Mutating a nanobody against a Sphingopyxis YdhG-like protein

We start with a nanobody that sits against a mostly helical patch of its target, a YdhG-like domain-containing protein from an unclassified Sphingopyxis. All the structures and binding effects here are computed predictions, not measurements.

Here is the target: MSGQNEVDRFFETLSHPLKAEMEKTREIIMAASPQLTETVKWGGPSFEYRETLATFSPRVKDCVALVFHDGEPFMERFPFLEAGPKGKAYAKFRSMEDVERHRSDLGALVTAFVLNMESV

And here is the starting binder: EVQLVESGGGVVQPGRSLRLSCAASGFTVSSDTMHWVRQAPGKGLEWIGNIKSDGSLRYNPSLKSLVTISRDDSTNTLYLQMNSLRAEDTAIYYCARVYKSPSGSFSIYWGKGTLVTVSS

Numbering runs sequentially along each chain. The binder's framework, from Gly44 to Trp47, lies along target residues Ala31 to Gln35. Binder residues His35, Val98, Ile108 and Trp110 gather around target Leu115, CDR2 reaches target Glu118, and CDR3 extends to target Pro73 and Phe74. We compare each candidate with the baseline, the best design so far. Mutations are always in the binder.

1. We begin with His35 to Trp, in CDR1. The histidine rests against target Leu115 and Glu118 and hydrogen-bonds to Ser119. The computed verdict is strongly detrimental. No reliable pose emerges, and a plausible reading is that the larger ring cannot fit this snug, partly polar site.

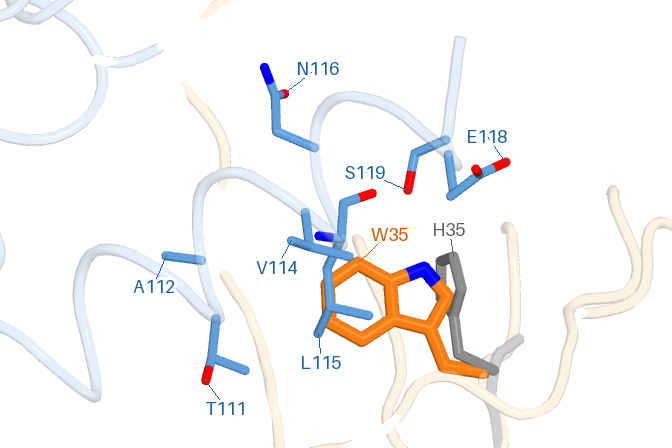
His35 to Trp laid onto the earlier pose, with the old side chain gray, the new one orange, and target residues including Leu115, Glu118 and Ser119 blue. These views use one predicted model apiece and draw its polar contacts as dashes; the text follows the consensus of the predictions, so the two can differ.

2. Next come Arg58 to Trp, in CDR2, and Gly104 to Ile, in CDR3. The arginine forms a salt bridge with target Glu118 but lies near the positive target Arg50; the glycine grazes target Pro73. Against the baseline, the pair sharply lowers predicted affinity. The binder cannot be placed with confidence, and we cannot tell which bulky newcomer is responsible.

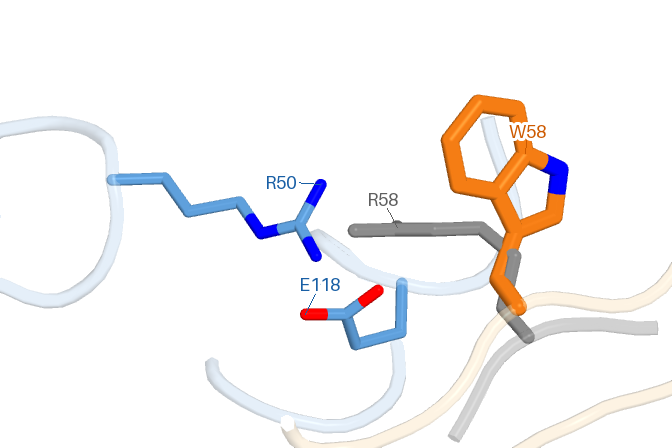
Arg58 to Trp, with target Arg50 and Glu118.

3. Now take Asn50 to Asp, in CDR2, where the asparagine hydrogen-bonds to the backbone of target Glu118. Grafting this onto the baseline greatly loosens its modelled grip. There is no dependable pose to inspect. Aspartate is similar in size, so the likely trouble is losing a hydrogen-bond donor and putting negative charge beside a glutamate.

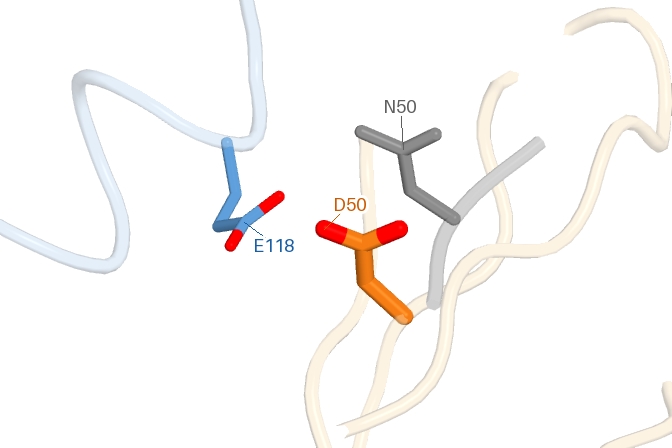
Asn50 to Asp, with target Glu118.

4. This candidate carries Gly104 to Leu, at the glycine that brushes target Pro73. Predicted affinity is essentially unaltered, and the baseline stays. The leucine just reaches target Glu76, while binder His35 settles against target Ser119. The new side chain probably buries too little surface to matter.

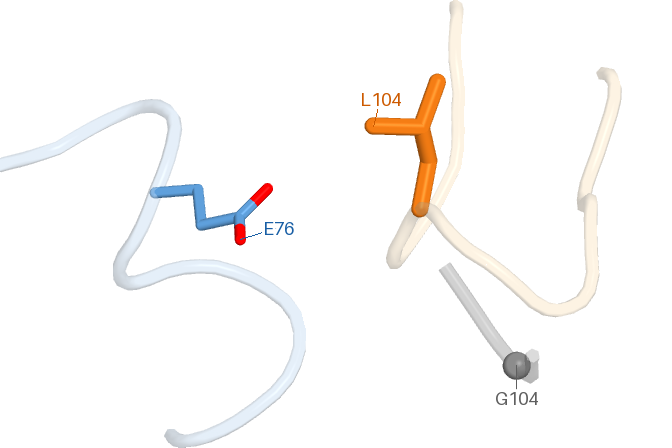
Gly104 to Leu beside target Glu76, with the old binder laid onto the new pose.

5. We turn to Ile108 to Met, in CDR3, where isoleucine lies against target Ala112 and Leu115. The bottom line is that predicted binding is about the same, so isoleucine stays. Methionine keeps both contacts and seems an equivalent hydrophobic filler. Its backbone hydrogen-bonds to target Arg77, and binder Phe106 gains a backbone bond with target Pro73, without evident benefit.

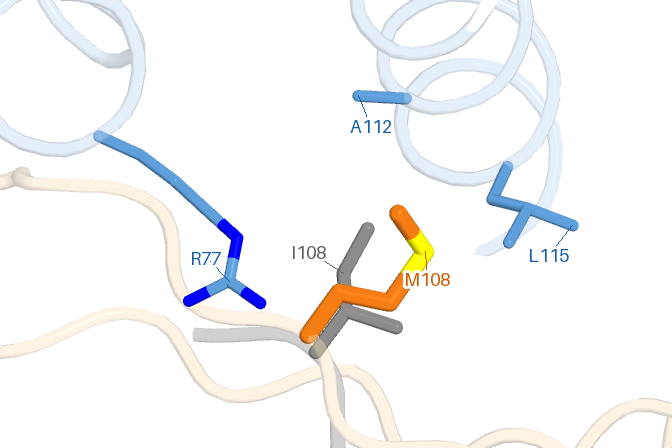
Ile108 to Met, with target Arg77, Ala112 and Leu115.

6. Here we pair Arg58 to Leu with Ile108 to Tyr, changing the salt-bridge partner of target Glu118 and a residue covering target Ala112 and Leu115. There is reason to expect much weaker binding. The leucine hardly reaches Glu118. The tyrosine meets target Phe74 and Ala112 and bonds through its backbone to Arg77, but leaves Leu115. Its ring may fit poorly, though the two effects cannot be separated.

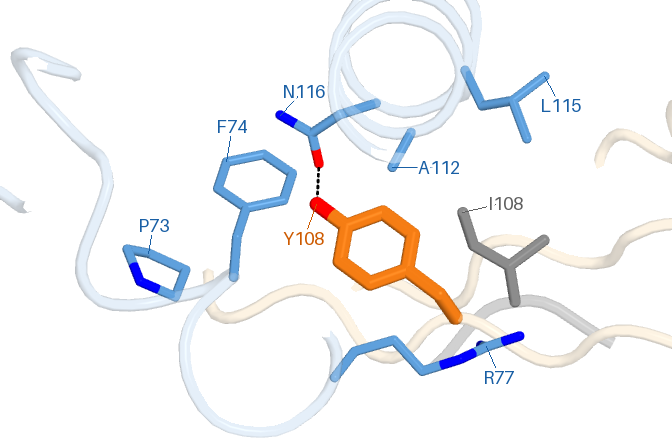
Ile108 to Tyr, with target residues including Phe74, Arg77, Ala112 and Leu115.

7. Now consider Arg58 to Gly alone, removing the side chain near target Glu118 and Arg50. The computed verdict is beneficial, and this becomes the baseline. Glycine makes no lasting target contact, and binder Lys52 loses its bond to the Glu118 backbone. Perhaps relief from repulsion by target Arg50 outweighs the lost salt bridge. Trp and Leu removed that charge too, but both are bulky and came with a second mutation.

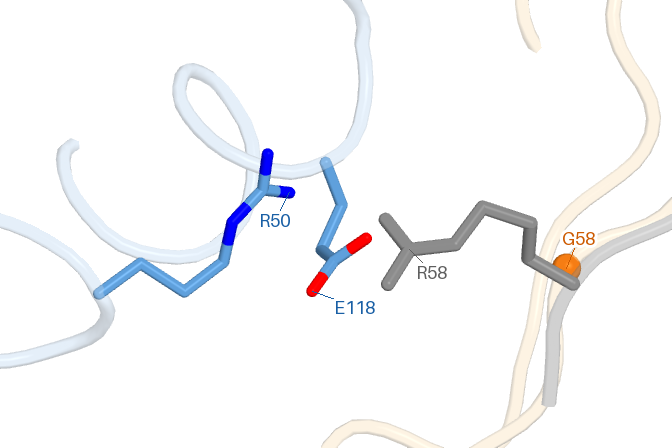
Arg58 to Gly, with target Arg50 and Glu118.

8. Val98 to Ile adds one carbon to a CDR3 residue resting on target Leu115. Relative to the baseline, it lowers predicted affinity. Isoleucine touches target Asn116 as well as Leu115, but binder Phe106 comes away from target Ala112. Even a little extra bulk here seems to disturb neighbouring packing.

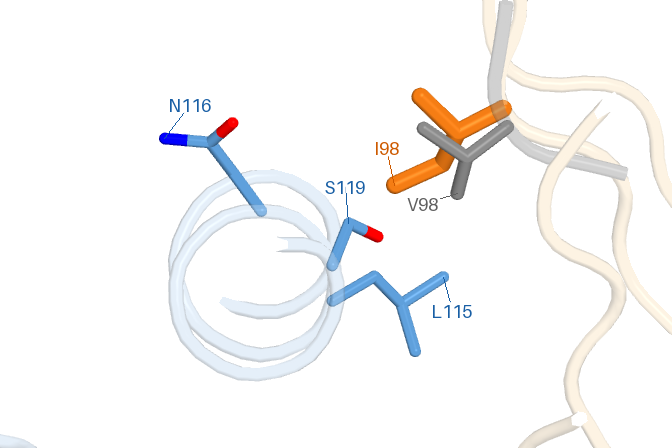
Val98 to Ile, with target Leu115, Asn116 and Ser119.

9. Staying in CDR3, we combine Ala96 to Asp and Ile108 to Arg. The alanine skims target Leu115, and the isoleucine covers Leu115 and Ala112. Together these greatly loosen the modelled grip. No trustworthy pose results. Burying charge against a hydrophobic helix face is probably costly, though either mutation could be the cause.

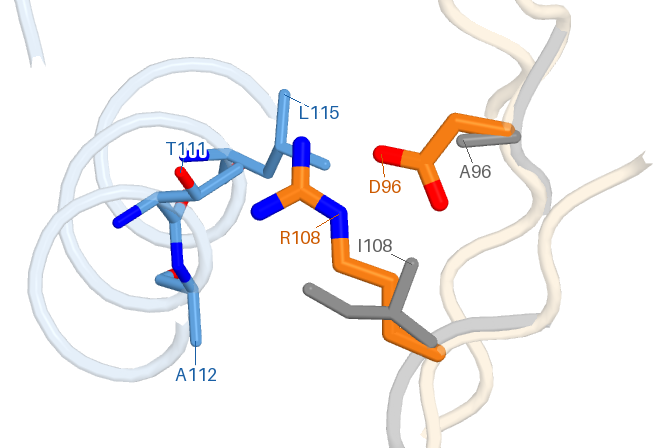
Ile108 to Arg and Ala96 to Asp laid onto the earlier pose, with target Thr111, Ala112 and Leu115.

10. In CDR2 we have Lys52 to His. In this baseline the lysine only brushes target Glu118, Ser119 and Val120, at the end of the chain. Predicted affinity is compromised, and lysine stays. Histidine does settle against Ser119, so contacts alone do not explain the loss. A flexible positive side chain may better suit this acidic neighbourhood.

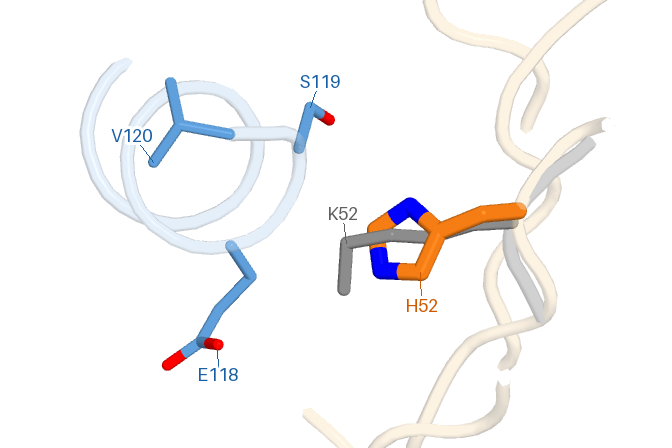
Lys52 to His, with target Glu118, Ser119 and Val120.

11. Phe106 to Thr replaces a CDR3 ring that contacts target Pro73, Phe74, Ala112 and Asn116. The bottom line is improved predicted binding, and we carry it forward. Threonine still touches Phe74 and Asn116, and its backbone hydrogen-bonds to that of Pro73. A smaller side chain may let the loop seat more comfortably between the target's helices.

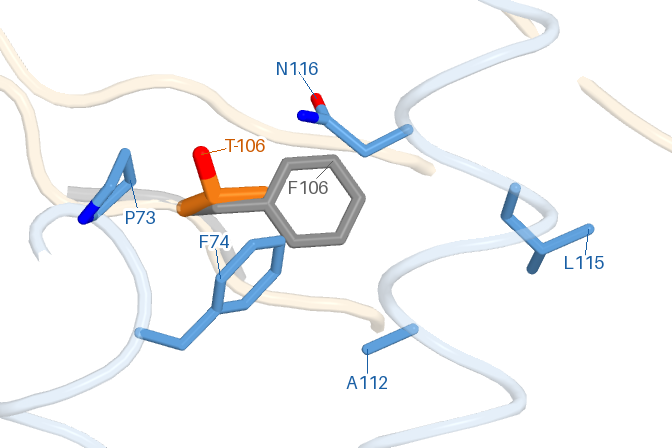
Phe106 to Thr, with target residues including Pro73, Phe74, Ala112 and Asn116.

12. With Lys52 to Arg, we revisit the lysine that grazes target Glu118, Ser119 and Val120. We can expect binding to be neither stronger nor weaker, so the baseline holds. Arginine makes only glancing contact with Glu118 and Val120. One long, positive side chain apparently stands in for the other.

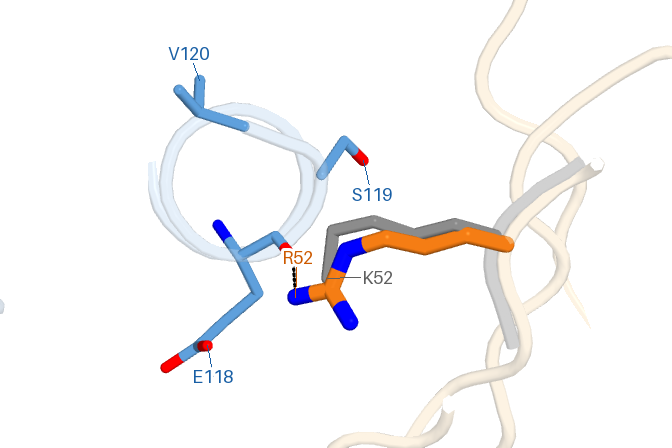
Lys52 to Arg, with target Glu118, Ser119 and Val120.

13. This candidate joins Ala96 to Phe with Thr106 to Ser. The alanine just reaches target Leu115, while the threonine engages target Pro73, Phe74 and Asn116. The computed verdict is strongly detrimental. We get no convincing pose. A phenyl ring may overfill the space beside Leu115, but losing threonine's methyl group could also contribute.

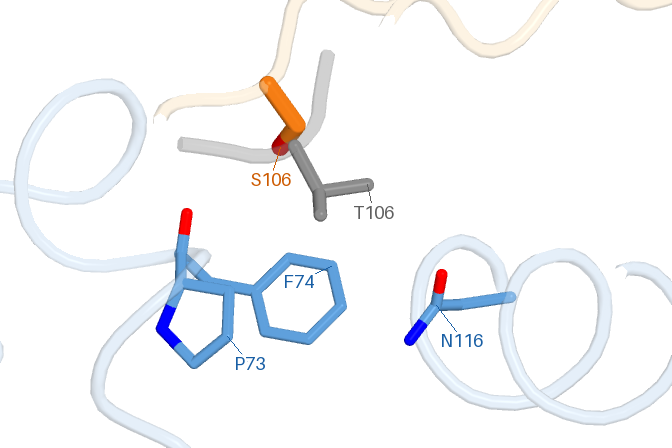
Thr106 to Ser laid onto the earlier pose, with target Pro73, Phe74 and Asn116.

14. Next are Ser103 to Arg and Ser107 to Glu, both in CDR3. Ser103 has no stable target contact, and Ser107 hydrogen-bonds to target Arg77. The pair raises predicted affinity, and both join the baseline. Arg103 forms a salt bridge with target Glu76. Glu107 lies along target Arg77 and forms another with it, despite being near Glu76. Binder Ser105 gains a bond to the target Pro73 backbone, while binder Ile108 leaves target Leu115. Charge pairing is the likely benefit, though neither mutation is tested alone.

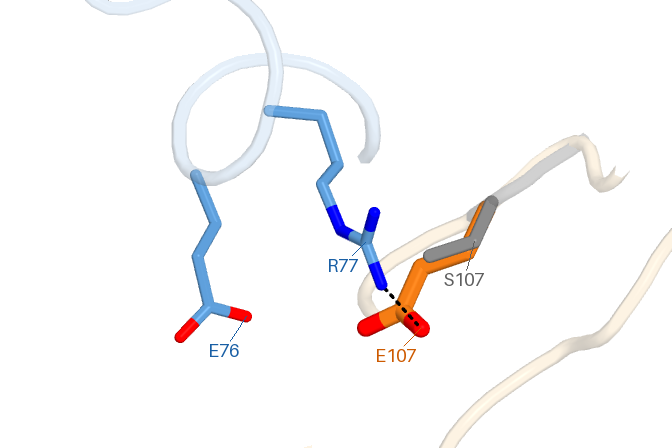
Ser107 to Glu, with target Glu76 and Arg77.

15. Thr106 to Ile changes the residue that touches target Phe74 and Asn116 and shares a backbone bond with Pro73. This leaves the modelled grip about unchanged, and threonine stays. Isoleucine keeps those contacts and adds packing against Pro73, while binder Lys100 loses its hydrogen bond to Asn116. A compact, branched shape may matter more here than the hydroxyl.

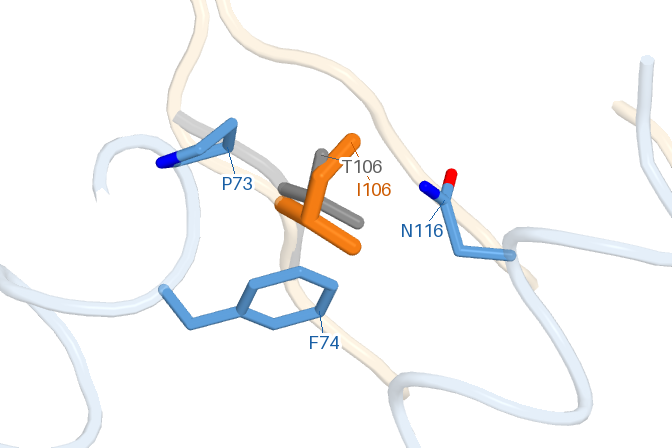
Thr106 to Ile, with target Pro73, Phe74 and Asn116.

16. Now we take Arg103 to Gln with Ser105 to Tyr. The arginine pairs with target Glu76, and the serine hydrogen-bonds to Glu76 and the target Pro73 backbone. Predicted affinity is essentially unaltered, so neither is kept. Glutamine finds no steady partner, tyrosine lies against Pro73 and Glu76, and binder Ile108 regains target Leu115. Either new packing offsets the lost polar contacts, or those contacts contribute little.

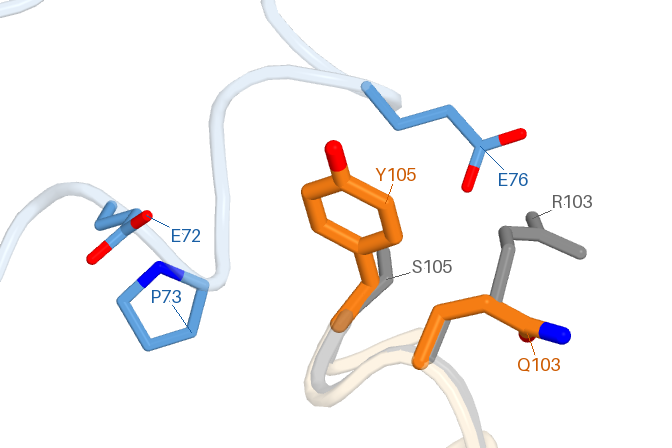
Ser105 to Tyr and Arg103 to Gln, with target Glu72, Pro73 and Glu76.

17. Consider Thr106 to Tyr, again at the threonine beside target Pro73, Phe74 and Asn116. The bottom line is far poorer predicted binding. Tyrosine touches all of these and keeps the backbone bond, so that bond alone is not enough. Binder Val98 gains contact with target Ser119, but binder Lys100 and Ser105 lose their bonds to Asn116 and Pro73, respectively. As with phenylalanine, a large ring probably hinders the loop's seating.

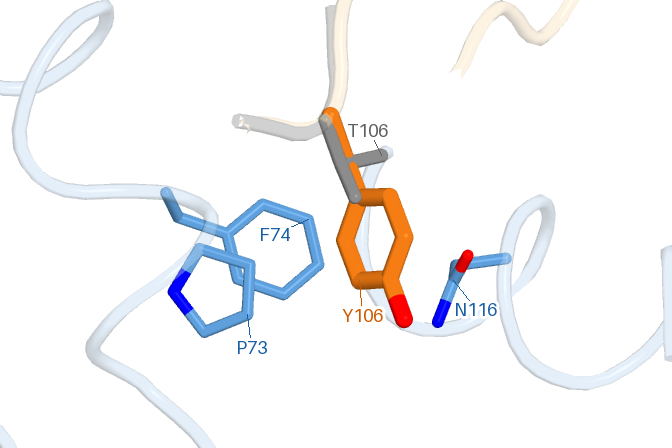
Thr106 to Tyr, with target Pro73, Phe74 and Asn116.

18. Val98 to Thr swaps a methyl for a hydroxyl on the valine facing target Leu115. There is reason to expect about the same binding, and valine stays. Threonine instead touches and hydrogen-bonds to target Ser119, while binder Val37 and Ile108 take up contact with Leu115. Binder Ser105 loses its bond to target Pro73. Recalling isoleucine here, we can infer that size matters more than polarity.

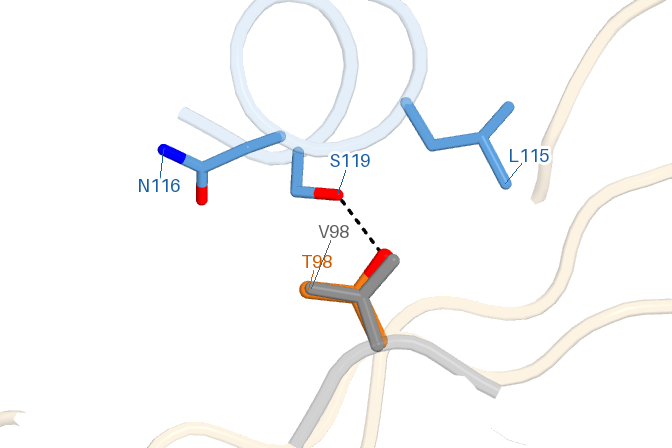
Val98 to Thr, with target Leu115, Asn116 and Ser119.

The best design is therefore candidate 14, carrying Arg58 to Gly, Ser103 to Arg, Phe106 to Thr and Ser107 to Glu. It is predicted to bind far better than the starting design, with a confidently modelled interface.

Here is its sequence: EVQLVESGGGVVQPGRSLRLSCAASGFTVSSDTMHWVRQAPGKGLEWIGNIKSDGSLGYNPSLKSLVTISRDDSTNTLYLQMNSLRAEDTAIYYCARVYKSPRGSTEIYWGKGTLVTVSS

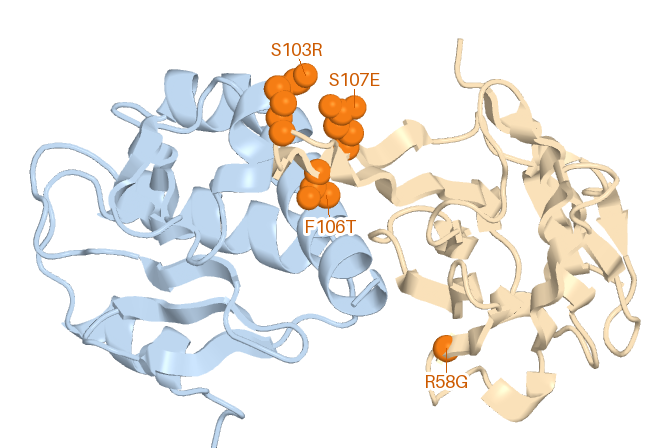
The whole final complex, with the target pale blue, the binder pale orange, and side chains that differ from the start as orange spheres.

So what does this target want? The predictions favor a close, largely hydrophobic fit along its Thr111, Ala112 and Leu115, supplied by binder Leu45, Val98, Ile108 and Trp110. Threonine is tolerated at binder position 98 and methionine at 108. They also favor keeping binder His35 and Asn50 as hydrogen-bond partners for target Ser119 and Glu118. Binder Leu45 to Trp47 hold the target stretch from Ala32 to Gln35, although no candidate tests them.

Elsewhere on the binder, the predictions favor glycine over arginine at 58, a long positive side chain at 52, and a compact, branched one at 106. Facing target Glu76 and Arg77, they favor binder Arg103 and Glu107 together, though Gln103 with Tyr105 does about as well. They argue against extra bulk at binder positions 35 and 98, an acid at 50, histidine at 52 and an aromatic ring at 106. Charged or aromatic residues at 96 and 108 also look risky, though that evidence comes only from paired mutations.